Scientist: The target is a quercetin dioxygenase-like cupin family protein from Actinomycetota, possibly one domain of it: MLDRRSLLRTSGVAAAGALGAAAFASAAEASSGPSSGHHPSVPDPTEGVTRTLLQENPSPAKGWKTVQTLVEIPRRRQSGRHSHPGVEVGYIVRGDVLMEFDDGSTVRLRTGDPFFIPSDTVHNARNIGKVTTVMLSTYVVDETKPLVTKH

The starting minibinder is: MEFTSEEQRFAERLSAYVRSGGPEDLSATFLLGLLRAVPETKDPEVQELFLDLAERHLELAVAADPEGMRPYEAEARRVIARLRERVRAAS

Structure prediction before any mutation:
């Protein structure tokens, strides 16, 4: 019997501290760091991170929606500390990622690894590999709130 | 790469199925997202990984809802195969 609990169980590997990340909103809002970078040689660690919306649908739980994005994190970049108003579950499609949490814990995730991020958990996905990290992220979130809250 | 008209129509049909099942059918949700992700990257190795995962999620979706997936299964296999051919031809 394959049911939704089986998919959530694969997040156990990623839940050794939770987390994946990143956002179109994050990419756009990462550029909302102050102003266009008039400080030469201070790189924006979130530069080039993108989140492409693949689908957004109502969920059976009223008041919640399901959002799915393609997240791309270039070499030596990171998603930035953020949270979602619901859970995130997904895969590392390709890459080598250090998932960092505000309690100091980390989880290393590689190509093929699933991950699960509990609701409202602040996390940061850092690309520690040699290629662009590609993640497929699915969120079940409060439909009334922005997908991403930056910290 | 962009979806052909046939691929786009299939994605829209699958989307209607996903919307009727919601989060309770995450396998079909992942299948749809993986298919839509293929044209969103230029790296053929990543595109092949998306297609490998799409095949796995198709199997899971069929196992989870054999009757509901019956109208979609054969076409999903054809769409995946054609996308893989196009990815390989372009690389």
């Amino acid at each position: 019997m394959l049911d939704r609990r089986s998919l959530l169980r694969t997040s156990g590997v990623a839940a050794a501290g939770a987390l994946g990340a990143a956002a179109f909103a994050s990419a756009a809002e990462a550029s909302s760091g102050p102003s266009s970078g008039h400080h030469p040689s201070v790189p924006d660690p979130t530069e080039g991170v993108t989140r492409t919306l693949l689908q957004e649908n109502p969920s059976p739980a009223k008041g919640w929606k399901t959002v799915q994005t393609l997240v791309e994190i270039p070499r030596r970049r990171q998603s930035g500390r953020h949270s979602h108003p619901g859970v995130e579950v997904g895969y590392i499609v390709r890459g080598d990622v250090l998932m960092e949490f505000d309690d100091g814990s980390t989880v290393r995730l590689r190509t093929g690894d699933p991950f699960f991020i509990p609701s409202d958990t602040v996390h940061n996905a850092r690309n520690i590999g040699k290629v662009t990290t590609v993640m497929l992220s699915t969120y079940v979130v409060d439909e009334t709130k922005p997908l991403v809250t930056k910290h | 790469m962009e979806f052909t008209s046939e691929e786009q129509r299939f994605a829209e049909r699958l989307s209607a199925y996903v919307r009727s099942g919601g989060p309770e059918d995450l396998s079909a949700t992942f299948l749809l997202g993986l298919l839509r992700a293929v044209p969103e990257t230029k790296d053929p190795e990543v595109q092949e990984l998306f297609l490998d995962l799409a095949e796995r999620h198709l199997e899971l979706a069929v196992a989870a809802d054999p009757e509901g997936m019956r109208p979609y299964e054969a076409e999903a296999r054809r769409v995946i195969a054609r996308l893989r051919e196009r990815v390989r031809a372009a690389s």

All structures and outcomes here are computed predictions, with no experimental measurement behind them.

What happens with S27M and G33I together in the binder's helix 2?

Colleague: S27 has no consistent target contact, and G33 just grazes the target's L54, Q55 and Q68. The predicted effect is strongly negative. The variant has no reliable pose, so the cause is uncertain. Isoleucine may crowd the space where glycine lets the helix approach the target's strands, but the replacements aren't separated.

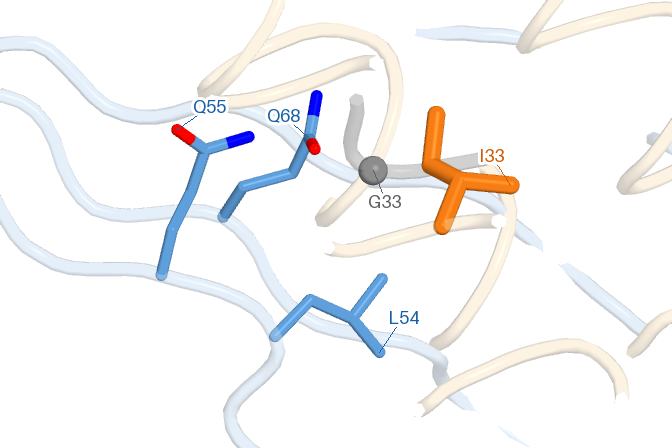
G33I on the earlier pose near target L54, Q55 and Q68, with the old residue gray, the new orange and the target's blue. Throughout, dashed lines are the polar contacts of just the one model drawn; the description keeps to bonds found in a majority of the models.

Scientist: What about L53M in helix 3, where leucine rests against the target's V93?

Colleague: Predicted affinity decreases, so the start remains the working design. The binder cannot be placed with confidence, which leaves no contacts to explain the result.

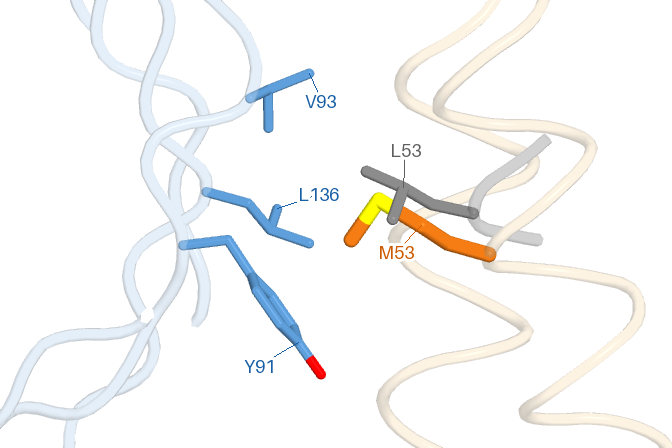
L53M with target Y91, V93 and L136.

Scientist: And E45W with F50L, in the same helix?

Colleague: E45 forms a salt bridge with the target's R94, while F50 lies against its L70, V93 and V134. The calculation disfavors the pair, again without a dependable pose. Removing the charge opposite R94 could be costly, though this variant alone can't assign blame.

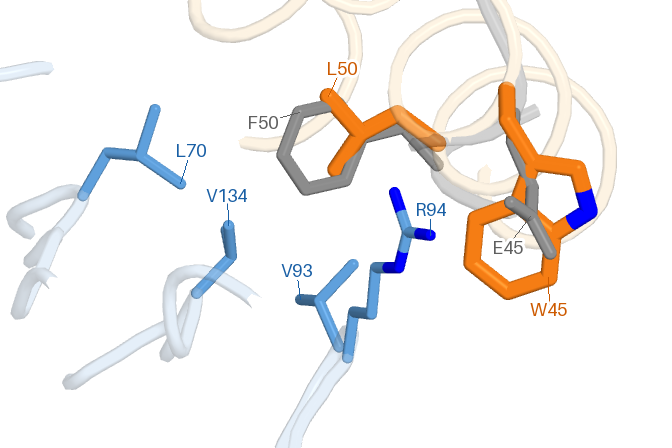
E45W and F50L with target L70, V93, R94 and V134.

Scientist: Suppose F50L comes alone, changing only the ring against those three hydrophobic residues?

Colleague: That is expected to be a much stronger binder, and it becomes the working design. L50 keeps only the V93 contact. The binder shifts, bringing its A37 onto target L70 and taking its L49 off V93. The smaller side chain probably lets the helices settle better. This also points to E45W as the liability in the previous pair.

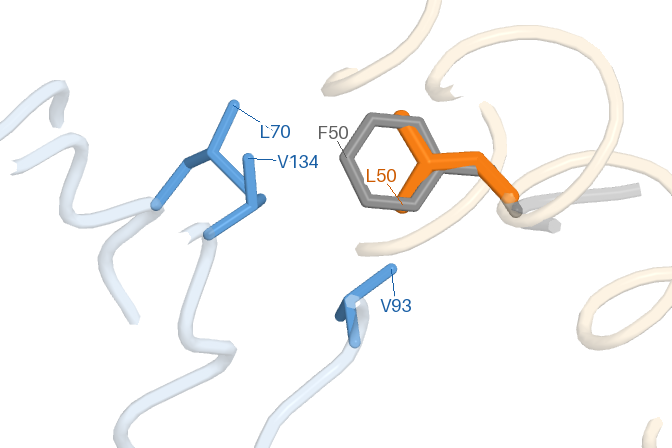
F50L with target L70, V93 and V134.

Scientist: In helix 2, L34 touches the target's L136. How does L34Q fare?

Colleague: The predicted effect is negative. Glutamine hardly reaches L136, and the pose changes. Some contacts form elsewhere, but binder F30 leaves target Y91 and L136, and binder L49 leaves R94. Glutamine seems to give up leucine's packing without finding a partner of its own.

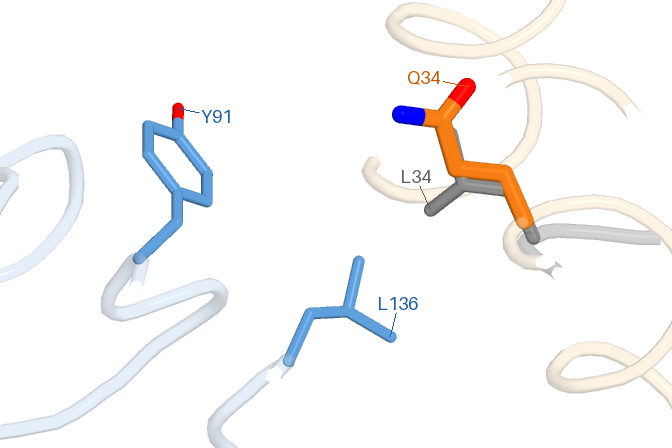
L34Q with target Y91 and L136.

Scientist: What does V18L do in helix 1, where valine only brushes the target's Q55 and N57?

Colleague: It gives a weaker predicted binder. Leucine makes just a glancing contact with Q55, and such marginal contacts don't explain the decline.

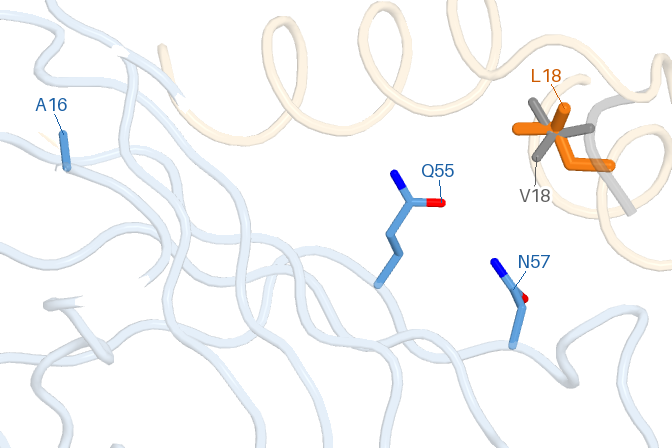
V18L with target A16, Q55 and N57.

Scientist: The binder's loop residue T41 hydrogen-bonds to the target's E72. What about T41M?

Colleague: Predicted affinity decreases sharply. Methionine lies against target L70 and E72, and the binder moves so that its F30 meets target T138. The hydrogen bond is gone, however, and a long nonpolar side chain is probably a poor substitute for a hydroxyl beside a carboxylate.

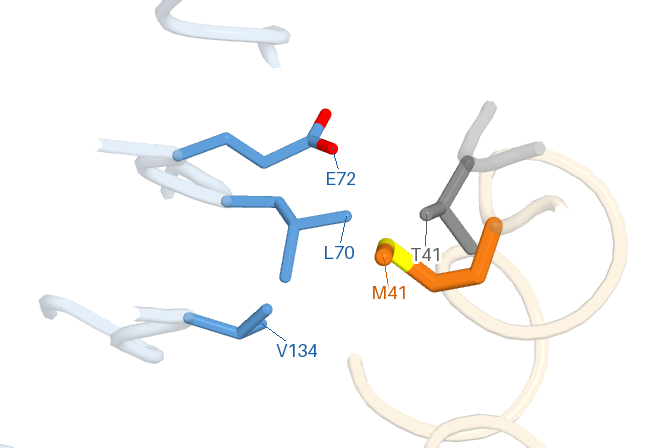
T41M with target L70, E72 and V134.

Scientist: How about R19H in helix 1 together with L32Q in helix 2?

Colleague: In the working design, R19 has no persistent partner and L32 leans on the target's Q55. This variant is disfavored by the calculation. H19 touches and hydrogen-bonds to target N57, but Q32 scarcely meets Q55, and binder F30 loses target Y91 as the pose shifts. The lost packing may outweigh the new bond, though either replacement could be responsible.

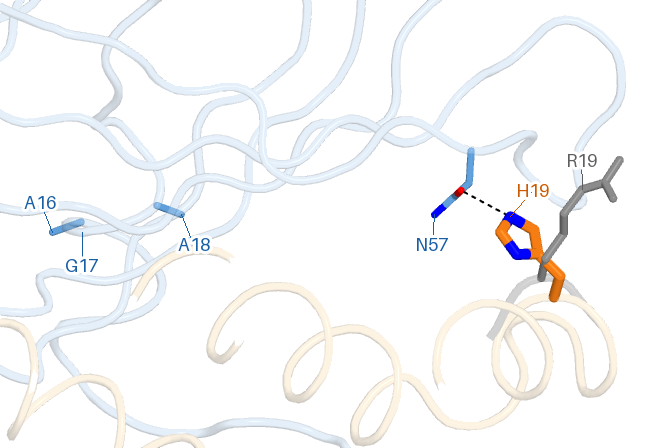
R19H with target A16, G17, A18 and N57.

Scientist: D25, early in helix 2, makes no lasting contact with the target. What comes of D25W?

Colleague: Predicted affinity increases, and the replacement is carried forward. Tryptophan lies against the target's P60 and T66, and in the adjusted pose binder H57 hydrogen-bonds to target Y91. Aromatic rings pack well on proline, so the indole plausibly extends the interface to that loop.

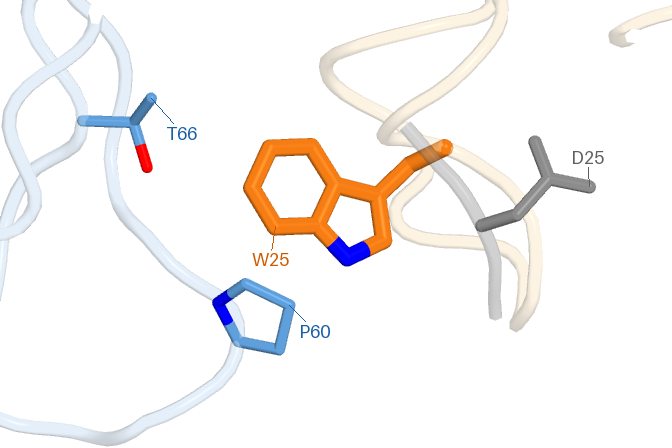
D25W with target P60 and T66, the old binder laid onto the new pose.

Scientist: Further along that helix, F30 contacts the target's Y91, L136 and T138. What about F30L?

Colleague: The variant is expected to be a much weaker binder. The pose moves, and leucine only skims target Q68, L136 and T138. It apparently lacks the reach and broad face that let phenylalanine cover these strands.

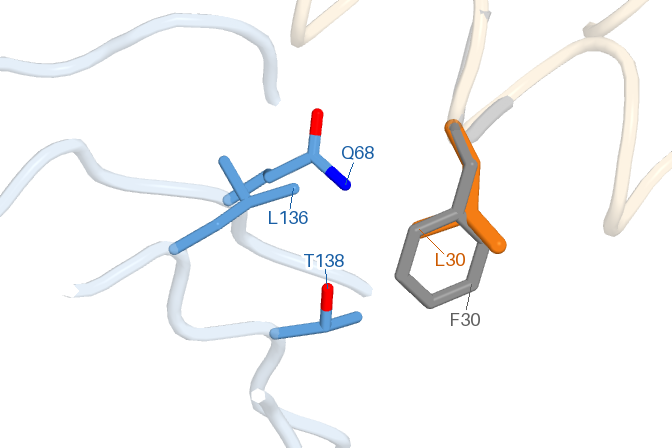
F30L with target Q68, L136 and T138, the old binder laid onto the new pose.

Scientist: What if L34E is combined with L53M?

Colleague: Beforehand, L34 touches the target's L136, and L53 its Y91 and V93. The predicted effect is positive, and both enter the working design. E34 hydrogen-bonds to Y91, and both new side chains pack against that tyrosine. Binder H57 loses its bond to Y91, while binder F30 gains target V89 and G90. A carboxylate is a good acceptor for a tyrosine hydroxyl, which may give glutamate what glutamine lacks. L53M alone is disfavored, but in an earlier background, so neither replacement gets sole credit.

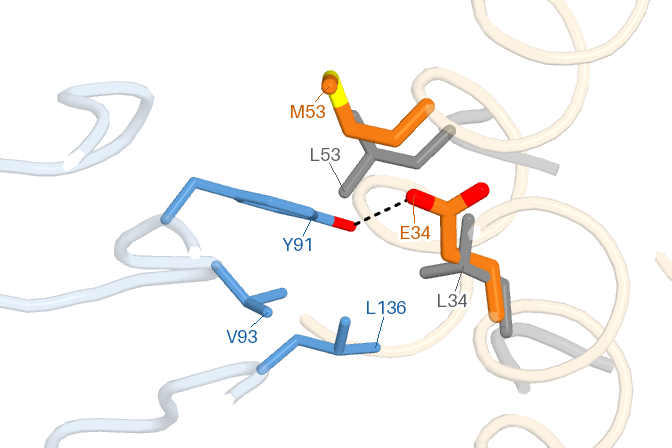
L34E and L53M with target Y91, V93 and L136.

Scientist: And W25L, replacing the ring that lies on the target's P60 and T66?

Colleague: The calculation strongly disfavors it. Leucine finds no stable contact, and binder F30 loses target V89, G90 and Y91. Like aspartate, leucine is probably too short here, and tryptophan's reach may also help keep F30 seated.

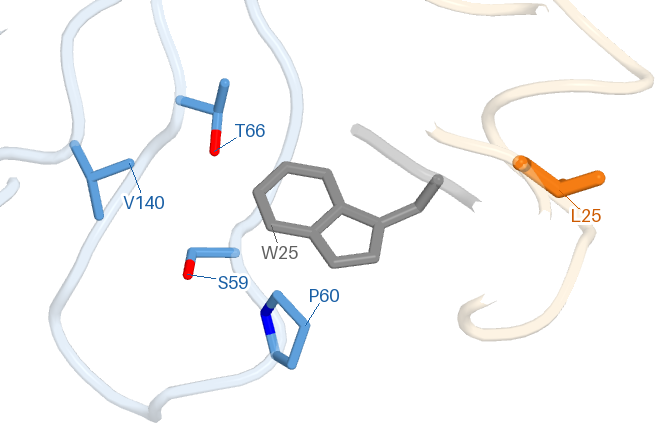
W25L with target S59, P60, T66 and V140.

Scientist: T29 in helix 2 has a backbone hydrogen bond to the target's Q55. What does T29N do?

Colleague: Predicted affinity is essentially unchanged, so T29 stays. Asparagine keeps that bond and adds others to target Q68 and T138, while binder E34 picks up target L136. The new hydrogen bonds may only repay the cost of taking polar groups out of water.

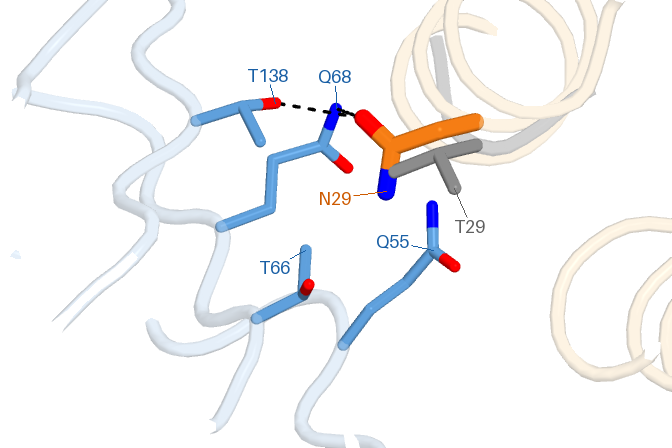
T29N with target Q55, T66, Q68 and T138.

Scientist: What about V46Y in helix 3, where valine sits against the target's R94 and V134?

Colleague: The predicted effect is large and negative. Tyrosine keeps those contacts, adds target V93 and hydrogen-bonds to the backbone of target T132. But binder D43 loses its salt bridge to R94, suggesting that the bulky ring disrupts a charge pair worth more than the additions.

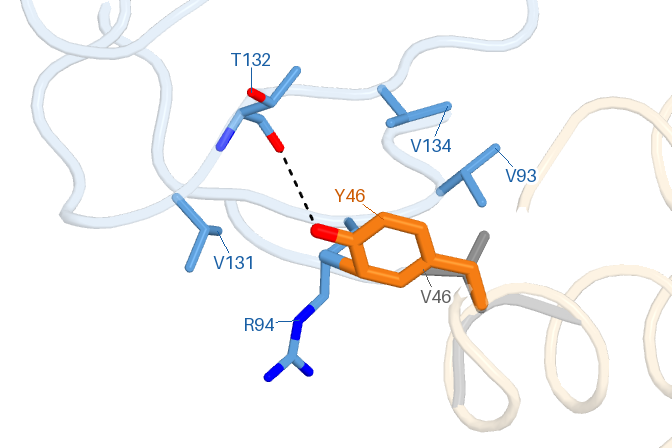
V46Y with target V93, R94, V131, T132 and V134, the old binder laid onto the new pose.

Scientist: And A37I with L50F? A37 in helix 2 touches the target's L54 and L70, and L50 touches its V93.

Colleague: Predicted affinity decreases greatly. I37 retains only L70, while F50 contacts target Y91 and V93. The binder shifts, and its E34, R36 and E40 lose their packing on target Y91, L54 and T52, respectively. Added bulk probably displaces helix 2. That fits the earlier preference for leucine at 50, although the share due to A37I is unknown.

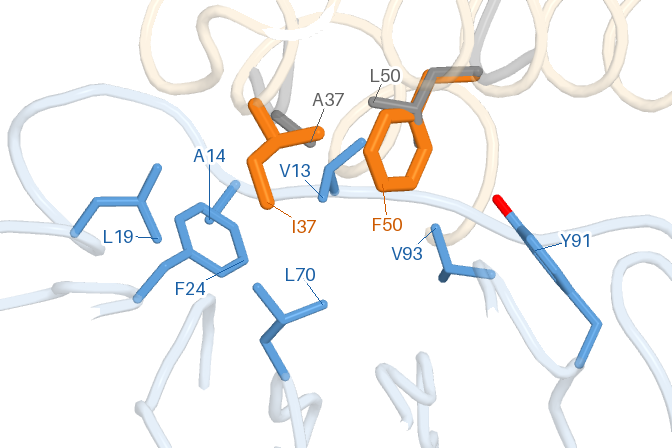
A37I and L50F with target V13, A14, L19, F24, L70, Y91 and V93, the old binder laid onto the new pose.

Scientist: Which design comes out best overall?

Colleague: The one carrying D25W, L34E, F50L and L53M. It has a confidently modelled interface and is expected to be a much stronger binder than the start: MEFTSEEQRFAERLSAYVRSGGPEWLSATFLLGELRAVPETKDPEVQELLLDMAERHLELAVAADPEGMRPYEAEARRVIARLRERVRAAS

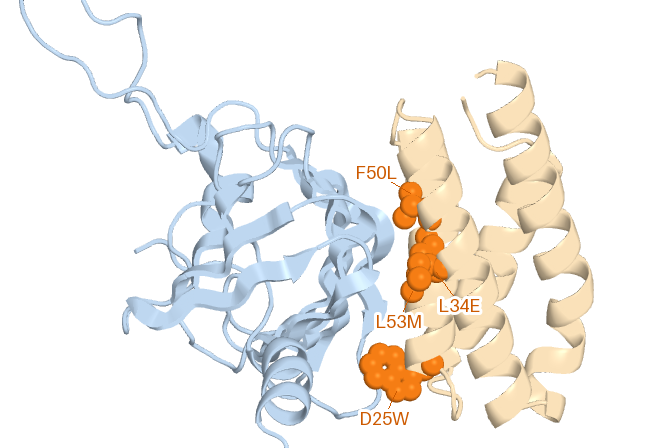
The final complex, with the target pale blue, the binder pale orange and side chains that differ from the start as orange spheres.

Scientist: So what does this target want from a binder?

Colleague: The predictions favor helices 2 and 3 lying against its strands, with large aromatics at particular binder positions: tryptophan at 25 for target P60 and T66, and phenylalanine at 30 for target V89, G90, Y91 and L136. Leucine is strongly disfavored at both. Around target Y91, they favor glutamate at 34 paired with methionine at 53.

Near the target's L70, V93 and V134, they favor modest hydrophobic side chains on the binder: leucine at 50, valine at 46 and, less certainly, alanine at 37. Acidic residues at 43 and 45 complement target R94, and threonine is preferred to methionine at 41, beside target E72. Binder T29, L32 and R36 line target L54 and Q55, where glycine at 33 is probably worth keeping.

The calculations argue against aromatic bulk at 46 or 50, and against trading established packing or salt bridges for extra hydrogen bonds, which do not by themselves raise predicted affinity.